# Refining a nanobody against an archaeal ribonucleoprotein

The target is the small nuclear ribonucleoprotein RUXX from Nitrososphaerota: MSQTTAAKRPLTTLQKNVKKTVIVRLKNEVEYKGKMKNVDSYMNLIMTEAEELVNGKIVGKFARAILRGNNVLFIKLEDEI

The starting binder is a nanobody: QVQLVESGGGVVQPGRSLRLSCAASGFTFSLNAMGWYRQAPGKQRELVASISWSGTKTNYADSVKGRFTISRDNSKNTMYLQMNSLKPEDTAVYYCATSLYDFFVPSIYWGQGTQVTVSS

Structure prediction before any mutation:
Amino acid sequence: MSQTTAAKRPLTTLQKNVKKTVIVRLKNEVEYKGKMKNVDSYMNLIMTEAEELVNGKIVGKFARAILRGNNVLFIKLEDEI
Amino acid sequence: QVQLVESGGGVVQPGRSLRLSCAASGFTFSLNAMGWYRQAPGKQRELVASISWSGTKTNYADSVKGRFTISRDNSKNTMYLQMNSLKPEDTAVYYCATSLYDFFVPSIYWGQGTQVTVSS
């Protein structure tokens, strides 16, 4: 029977936000805030001008960060309420 | 503990203005979008306006476009709703809201609400 496309709806929303600043929280509770350059269906991400955040405070800055989807807890969009 | 505290409601005549404020604490305000909702008696709570975490993107319900302006001051952890040209149909309890993640599940958090009454 047909598989639901629910898993792909988050990807299409994320792809609309490529080149925009997002916050990615990893399973170890570290967050990255930066421009999302690319995102795939496995939630692998390339971010540019990424700030590493712990408890809302910047603890690192990177021109480019590659995040593996299996480490991603969530991706938060700037206008997501 | 997350807290959202609205203020600025009152009773006003049609055509007048009010400014609502929402003081936020217990979460990183500057990293979260915020919204104003309202609930009139006997009706469901509805989104009135929302604002992105940087303040650069806003959205409005059609019924308030051109009359209401949402804004935020991230240095004061405060969101505002300027309500101009008020109409009787704007009468409602107005709530400040945000969504925060508990692990990977978003939950919406509400303030206590502030009453706005527009009547002759």
């Amino acid at each position: 029977m047909s598989q639901t496309t629910a898993a792909k709806r988050p990807l299409t929303t994320l792809q609309k936000n490529v080149k925009k600043t997002v916050i990615v929280r990893l399973k170890n509770e570290v967050e990255y805030k930066g421009k999302m350059k690319n995102v795939d269906s496995y939630m692998n991400l390339i971010m540019t001008e990424a700030e590493e955040l712990v408890n809302g405070k910047i603890v690192g800055k990177f021109a480019r960060a590659i995040l593996r989807g299996n480490n991603v807890l969530f991706i938060k969009l700037e206008d997501e309420i | 503990q997350v807290q959202l505290v609205e203020s600025g409601g009152g009773v006003v005549q049609p055509g007048r203005s009010l400014r609502l404020s929402c003081a936020a604490s217990g979460f990183t305000f500057s990293l979260n979008a915020m919204g104003w909702y309202r609930q009139a008696p006997g009706k469901q709570r509805e989104l009135v306006a929302s604002i992105s975490w940087s303040g650069t993107k806003t959205n409005y319900a059609d019924s308030v476009k051109g009359r209401f302006t949402i804004s935020r001051d991230n240095s004061k952890n405060t969101m505002y709703l300027q309500m101009n040209s008020l109409k009787p149909e704007d009468t409602a309890v107005y709530y400040c809201a945000t969504s925060l993640y508990d692990f990977f599940v978003p939950s919406i958090y509400w303030g206590q609400g502030t009453q706005v009454t527009v009547s002759s």

The site combines a hydrophobic strand surface (target Ile23, Leu73 and Phe74) with a largely charged stretch from target Lys76 to the C-terminal Ile81. All three binder loops, CDR1 to CDR3, reach it. Numbering is sequential along each chain, following no antibody scheme.

Every structure here, and every verdict on whether binding rises, falls or holds, comes from computation rather than measurement.

## 1. Trp53→Val, Lys57→Asp, Ala97→Phe, Phe104→Met

Binder Trp53 spans target residues 21–23 and 76–78, while Lys57 meets target Asp79, Ala97 grazes target Ile81 and Phe104 rests on target Leu73. What happens when all four change?

The mutant ranks far worse, with no reliable binding arrangement. Valine probably cannot cover tryptophan's surface, and aspartate may repel the acidic tail, but neither effect is isolated.

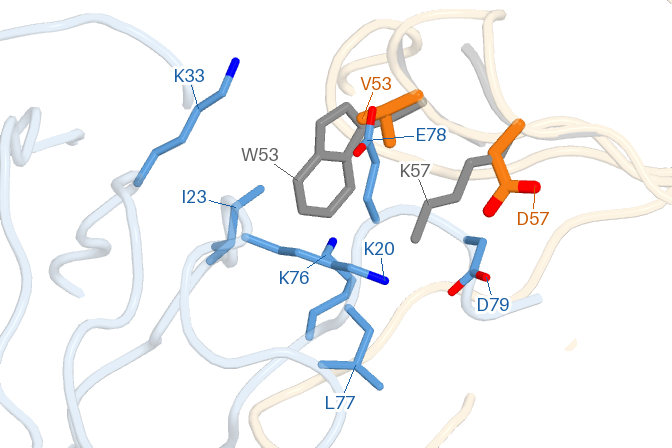
Trp53→Val and Lys57→Asp are overlaid on the parent's pose near target Ile23, Glu78 and Asp79, with old side chains gray, new ones orange and target residues blue. These views use one predicted model apiece and draw its polar contacts as dashes; only those that persist from model to model count as bonds in the text.

## 2. Ser52→Gly

In CDR2, Ser52 lies against target Glu78 and Asp79. What does removing its side chain do?

It brings a predicted gain, and this mutant becomes the parent sequence. Glycine only brushes those residues, so added contact is not the explanation. Extra room or backbone freedom may help the loop settle.

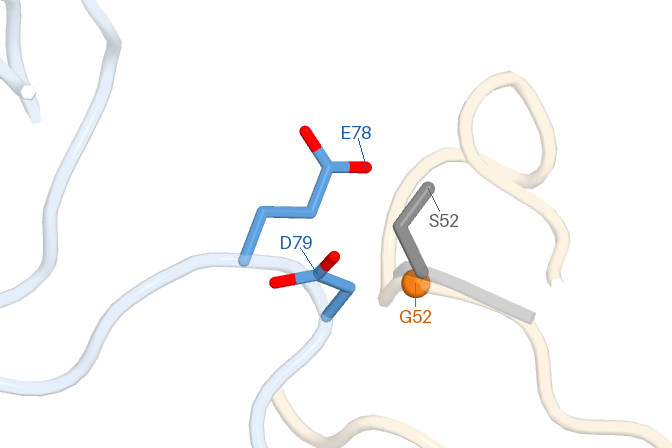
Ser52→Gly is shown beside target Glu78 and Asp79.

## 3. Ser30→Gly, Asn32→Ser, Gly52→Ala, Tyr101→Pro

Ser30 skims target Lys33, Asn32 hydrogen-bonds to target Lys76, Gly52 borders the acidic tail and Tyr101 leans on target Phe74. How do mutations across all three loops fare?

The predicted loss is large, and the binder cannot be placed with confidence. Proline removes an aromatic ring and constrains CDR3, a plausible cause, though the other mutations may contribute.

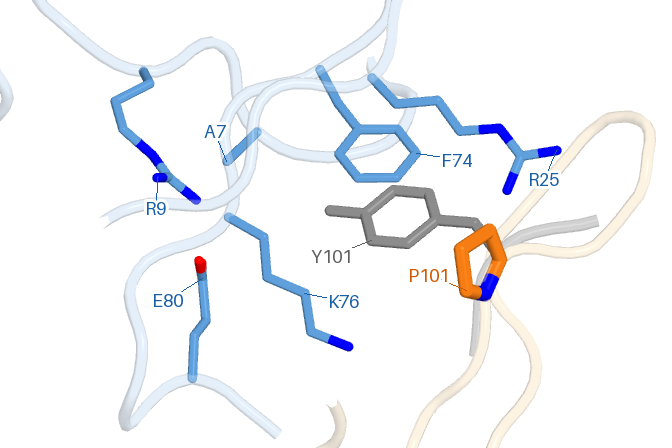
Tyr101→Pro is shown near target Phe74, Lys76 and Glu80.

## 4. Phe104→Arg, Pro106→Arg, Ser107→Thr, Ile108→Thr

Of these CDR3 residues, only Phe104 has a steady partner, target Leu73. What comes of making the stretch more polar?

The mutant ranks better and becomes the parent sequence. Arg104, Arg106 and Thr108 form backbone hydrogen bonds with target Ala6, Thr4 and Ser2, respectively, much like paired strands. Arg106 also makes a salt bridge to target Glu80 and bonds to the backbone of target Ile81, while Thr107 engages target Met1 and Gln3.

Removing proline frees a backbone NH, which may permit this pairing. Together, the new contacts apparently outweigh a lost salt bridge between Lys57 and target Asp79.

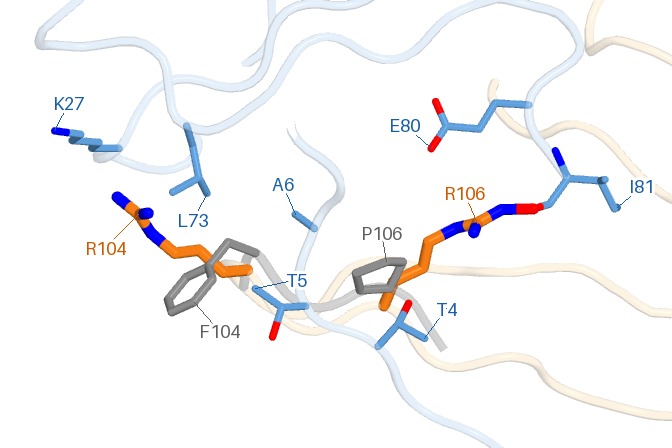
Phe104→Arg and Pro106→Arg are shown with target Thr4, Ala6, Leu73 and Glu80.

## 5. Asn32→Val, Ser99→Arg, Thr107→Ser, Thr108→Ile

Asn32 bonds to target Lys76, Ser99 grazes target Ile81, and both threonines hold the target's N-terminus. Do their replacements suit these spots?

This combination ranks worse. Arg99 gains a bond to the backbone of target Ile81, but Val32 loses its hydrogen bond, Ser107 leaves target Met1, and Trp53 loses its backbone pairing with target Glu78. Those losses probably dominate.

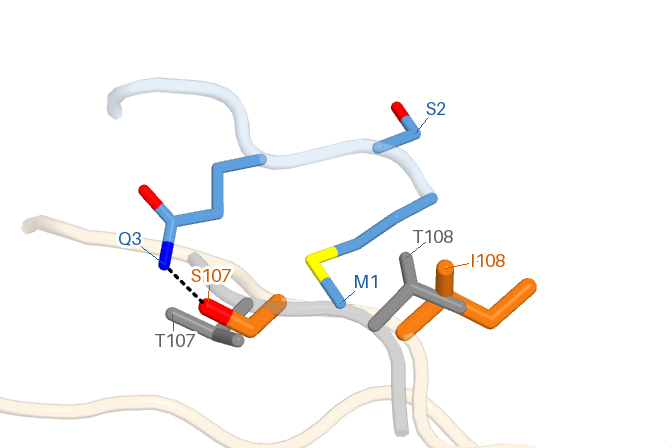
Thr107→Ser and Thr108→Ile are shown along target Met1, Ser2 and Gln3.

## 6. Trp53→Tyr, Ser54→Asn, Thr107→Trp, Thr108→His

Trp53 and Ser54 hydrogen-bond to target Glu78, while the threonines lie along target residues 1–3. What follows from changing both patches?

A large predicted loss follows, with no dependable model of the complex. Tyrosine may fit the tryptophan site poorly, or the new rings may crowd the target's N-terminus.

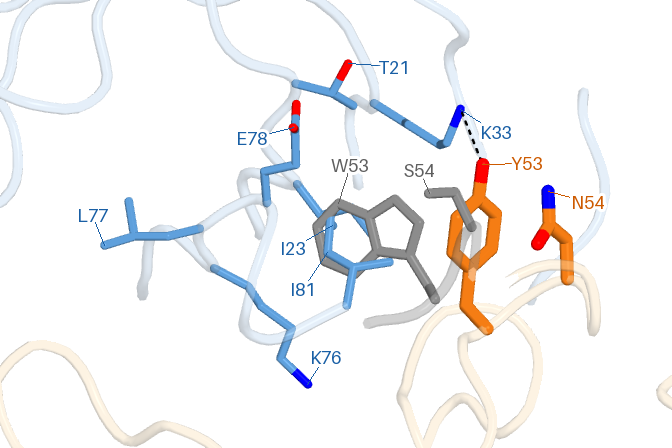
Trp53→Tyr and Ser54→Asn are shown near target Ile23, Lys76 and Glu78.

## 7. Arg106→Asn

Arg106 links target Thr4 with target Glu80 and Ile81. Can a shorter, neutral residue serve?

The result is a predicted loss. Asn106 has no steady partner, and the bonds from Tyr101 to target Glu80 and from Arg104 to target Ala6 disappear. Arginine seems to steady the surrounding loop.

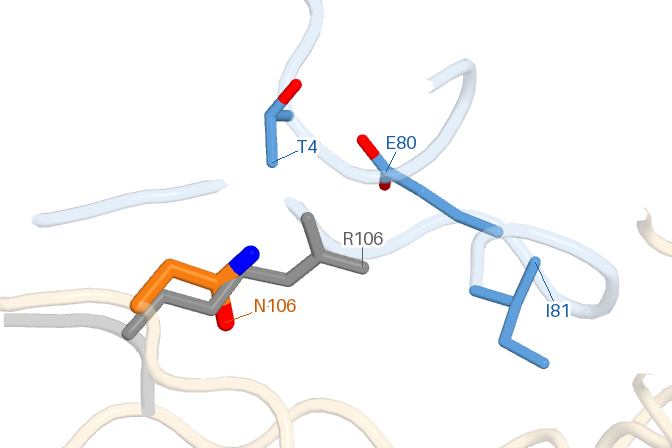
Arg106→Asn is shown with target Thr4, Glu80 and Ile81.

## 8. Thr56→Ser

Thr56 in CDR2 lightly touches target Glu78. Does its methyl group matter?

The ranking is essentially unchanged, and the parent sequence stays. Serine makes the same glancing contact, suggesting a peripheral position. Lys57 regains its salt bridge to target Asp79 without evident benefit.

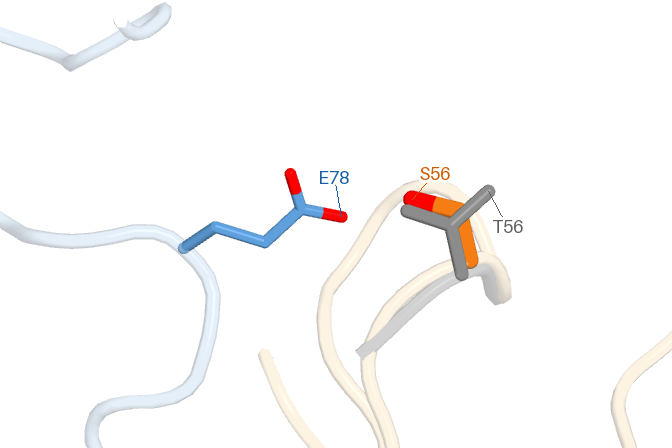
Thr56→Ser is shown beside target Glu78.

## 9. Arg106→Tyr

Arg106 offers target Glu80 both reach and positive charge. Would a large aromatic residue do as well?

It ranks worse. Tyr106 keeps the backbone bond to target Thr4 and meets target Ala6, but the salt bridge is gone. Since asparagine also falls short, arginine's charged tip probably matters beyond bulk alone.

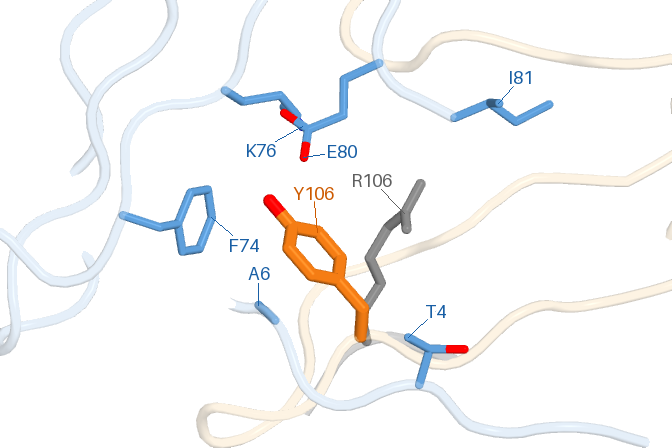
Arg106→Tyr is shown among target Thr4, Ala6, Glu80 and Ile81.

## 10. Ser54→Tyr, Ser99→Ile, Phe103→Tyr, Val105→His

Ser54 bonds to target Glu78, Ser99 skims target Ile81, and Phe103 and Val105 rest against target Leu73 and Gln3, respectively. What does enlarging all four achieve?

The mutant shows a predicted loss. Tyr54 reaches target Thr21 and Lys33, and Ile99 presses against the tail, but Trp53 loses its hydrogen bonds to target Glu78, as does the side chain at 54. Extra packing seems a poor trade for those bonds.

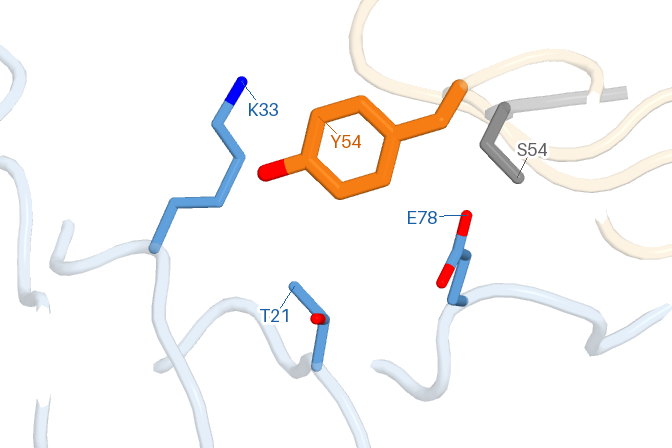
Ser54→Tyr is shown with target Thr21, Lys33 and Glu78.

## 11. Gly52→Ser, Phe103→Leu, Arg104→Gln, Thr107→Val

Gly52 borders the acidic tail, Phe103 and Arg104 contact target Leu73, and Thr107 bonds to target Gln3. Arg104 also sits near the like-charged target Lys27. Where does the balance fall?

It falls toward a predicted loss. Gln104 removes the charge conflict, but Leu103 only skims target Leu73 and Val107 lacks the hydrogen-bonding hydroxyl. These changes may share the blame with Ser52, which ranks below glycine on its own.

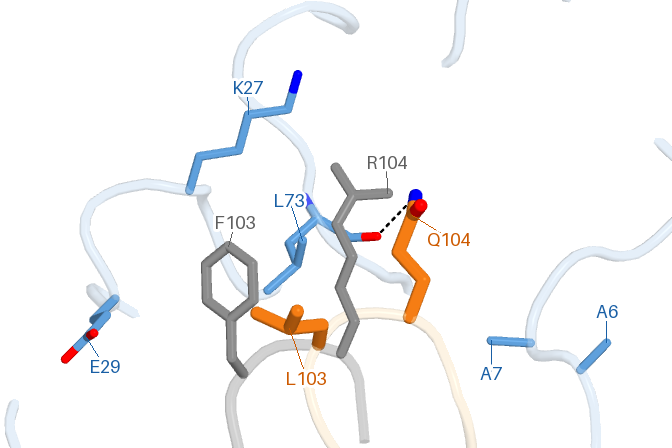
Arg104→Gln and Phe103→Leu are shown near target Ala7, Lys27 and Leu73.

## 12. Met34→Leu

Met34 in CDR1 just reaches target Ile81. What does a branched hydrophobic residue change?

The mutant ranks level with the parent sequence and is not kept. Leucine makes equally faint contact, so this position probably contributes little to the interface.

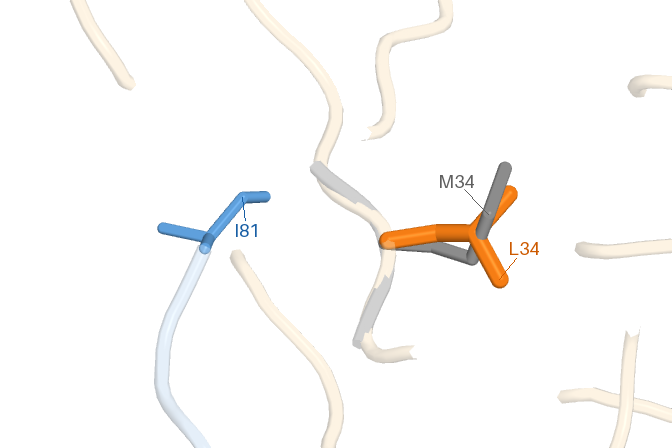
Met34→Leu is shown beside target Ile81.

## 13. Trp53→Ile, Ser54→His, Phe103→Arg, Thr108→Arg

Trp53 and Ser54 grip the region around target Glu78, Phe103 meets target Leu73, and Thr108 pairs with target Ser2. How does the interface take these replacements?

The design ranks worse. Ile53 keeps the backbone pairing but loses target Thr21, Val22, Lys76 and Leu77. His54 makes no bond to target Glu78, and Arg108 shifts its pairing to target Gln3. The reduced CDR2 contact is a likely contributor.

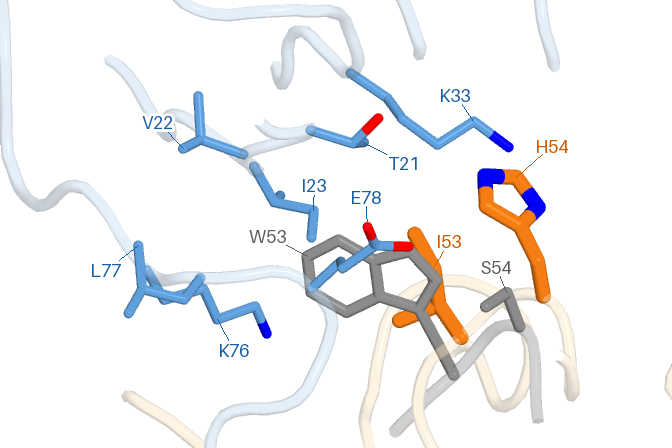
Trp53→Ile and Ser54→His are shown with target Ile23, Lys33 and Glu78.

## 14. Thr56→His

Thr56 sits at the edge of target Glu78. Does a ring make more of that contact?

Predicted binding holds steady, and the parent sequence is retained. Histidine still only grazes the glutamate, which, as with serine, suggests a tolerant position.

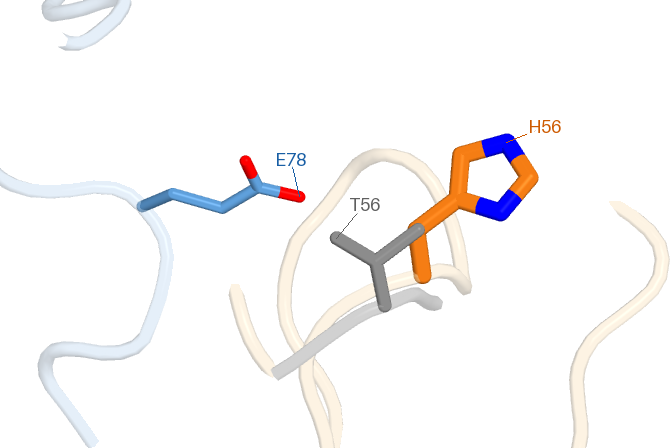
Thr56→His is shown beside target Glu78.

## 15. Gly52→Ser, Thr56→Ser, Phe103→Gly, Arg104→Asp

Gly52 and Thr56 brush target Glu78, while Phe103 and Arg104 lie on target Leu73. With the charge near target Lys27 reversed, how does this set rank?

It ranks worse. Asp104 keeps the backbone bond to target Ala6 but gains no salt bridge, and Gly103 scarcely reaches target Leu73. Losing the ring and restoring Ser52 may outweigh a new bond from Ser56 to target Glu78.

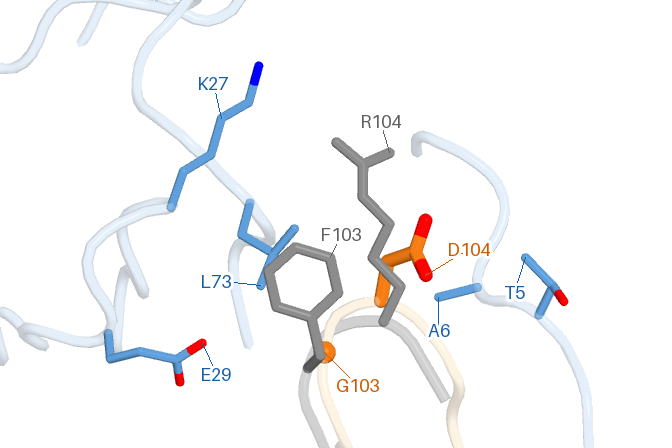
Arg104→Asp and Phe103→Gly are shown near target Ala6, Lys27 and Leu73.

## 16. Ala33→Gly

Ala33 in CDR1 sits against target Asp79. What does glycine do here?

It produces a predicted loss. That contact vanishes, and Trp53 loses both its contact with target Thr21 and its backbone pairing with target Glu78. The methyl group may hold the tail in position for CDR2.

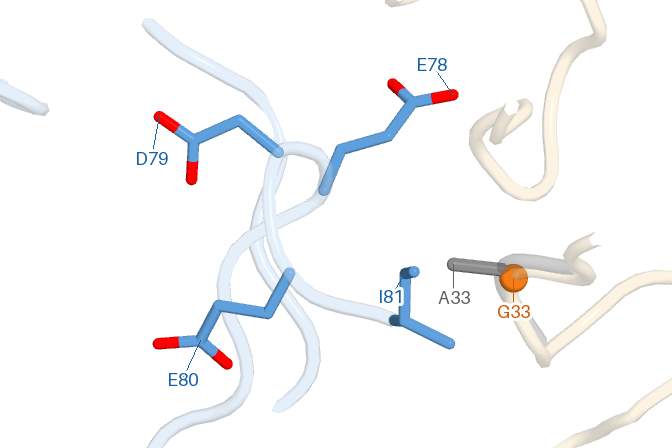
Ala33→Gly is shown beside target Glu78 through Ile81.

## What this target wants

The best design is mutant 4, carrying Ser52→Gly, Phe104→Arg, Pro106→Arg, Ser107→Thr and Ile108→Thr: QVQLVESGGGVVQPGRSLRLSCAASGFTFSLNAMGWYRQAPGKQRELVASIGWSGTKTNYADSVKGRFTISRDNSKNTMYLQMNSLKPEDTAVYYCATSLYDFRVRTTYWGQGTQVTVSS

It ranks far better than the start, though its predicted interface is only moderately confident.

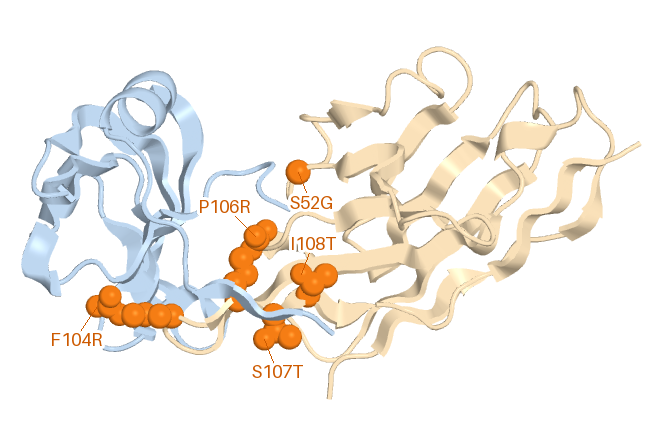
The final complex is shown with the target pale blue, the binder pale orange and the mutated side chains as orange spheres.

The predictions favor a binder that holds both ends of the target chain. Near the acidic tail, single mutations support glycine at binder position 52, alanine at 33 and a long, positive arginine at 106. Combined mutations suggest, less directly, keeping the broad ring of Trp53, small hydrogen-bonding residues at 32, 54 and 107, aromatics at 101 and 103, and a CDR3 backbone free to pair with the target's N-terminus.

Binder positions 34 and 56 tolerate the substitutions tried. The predictions disfavor shrinking Trp53, neutralizing Arg106 and adding bulk at the expense of hydrogen bonds to target Glu78.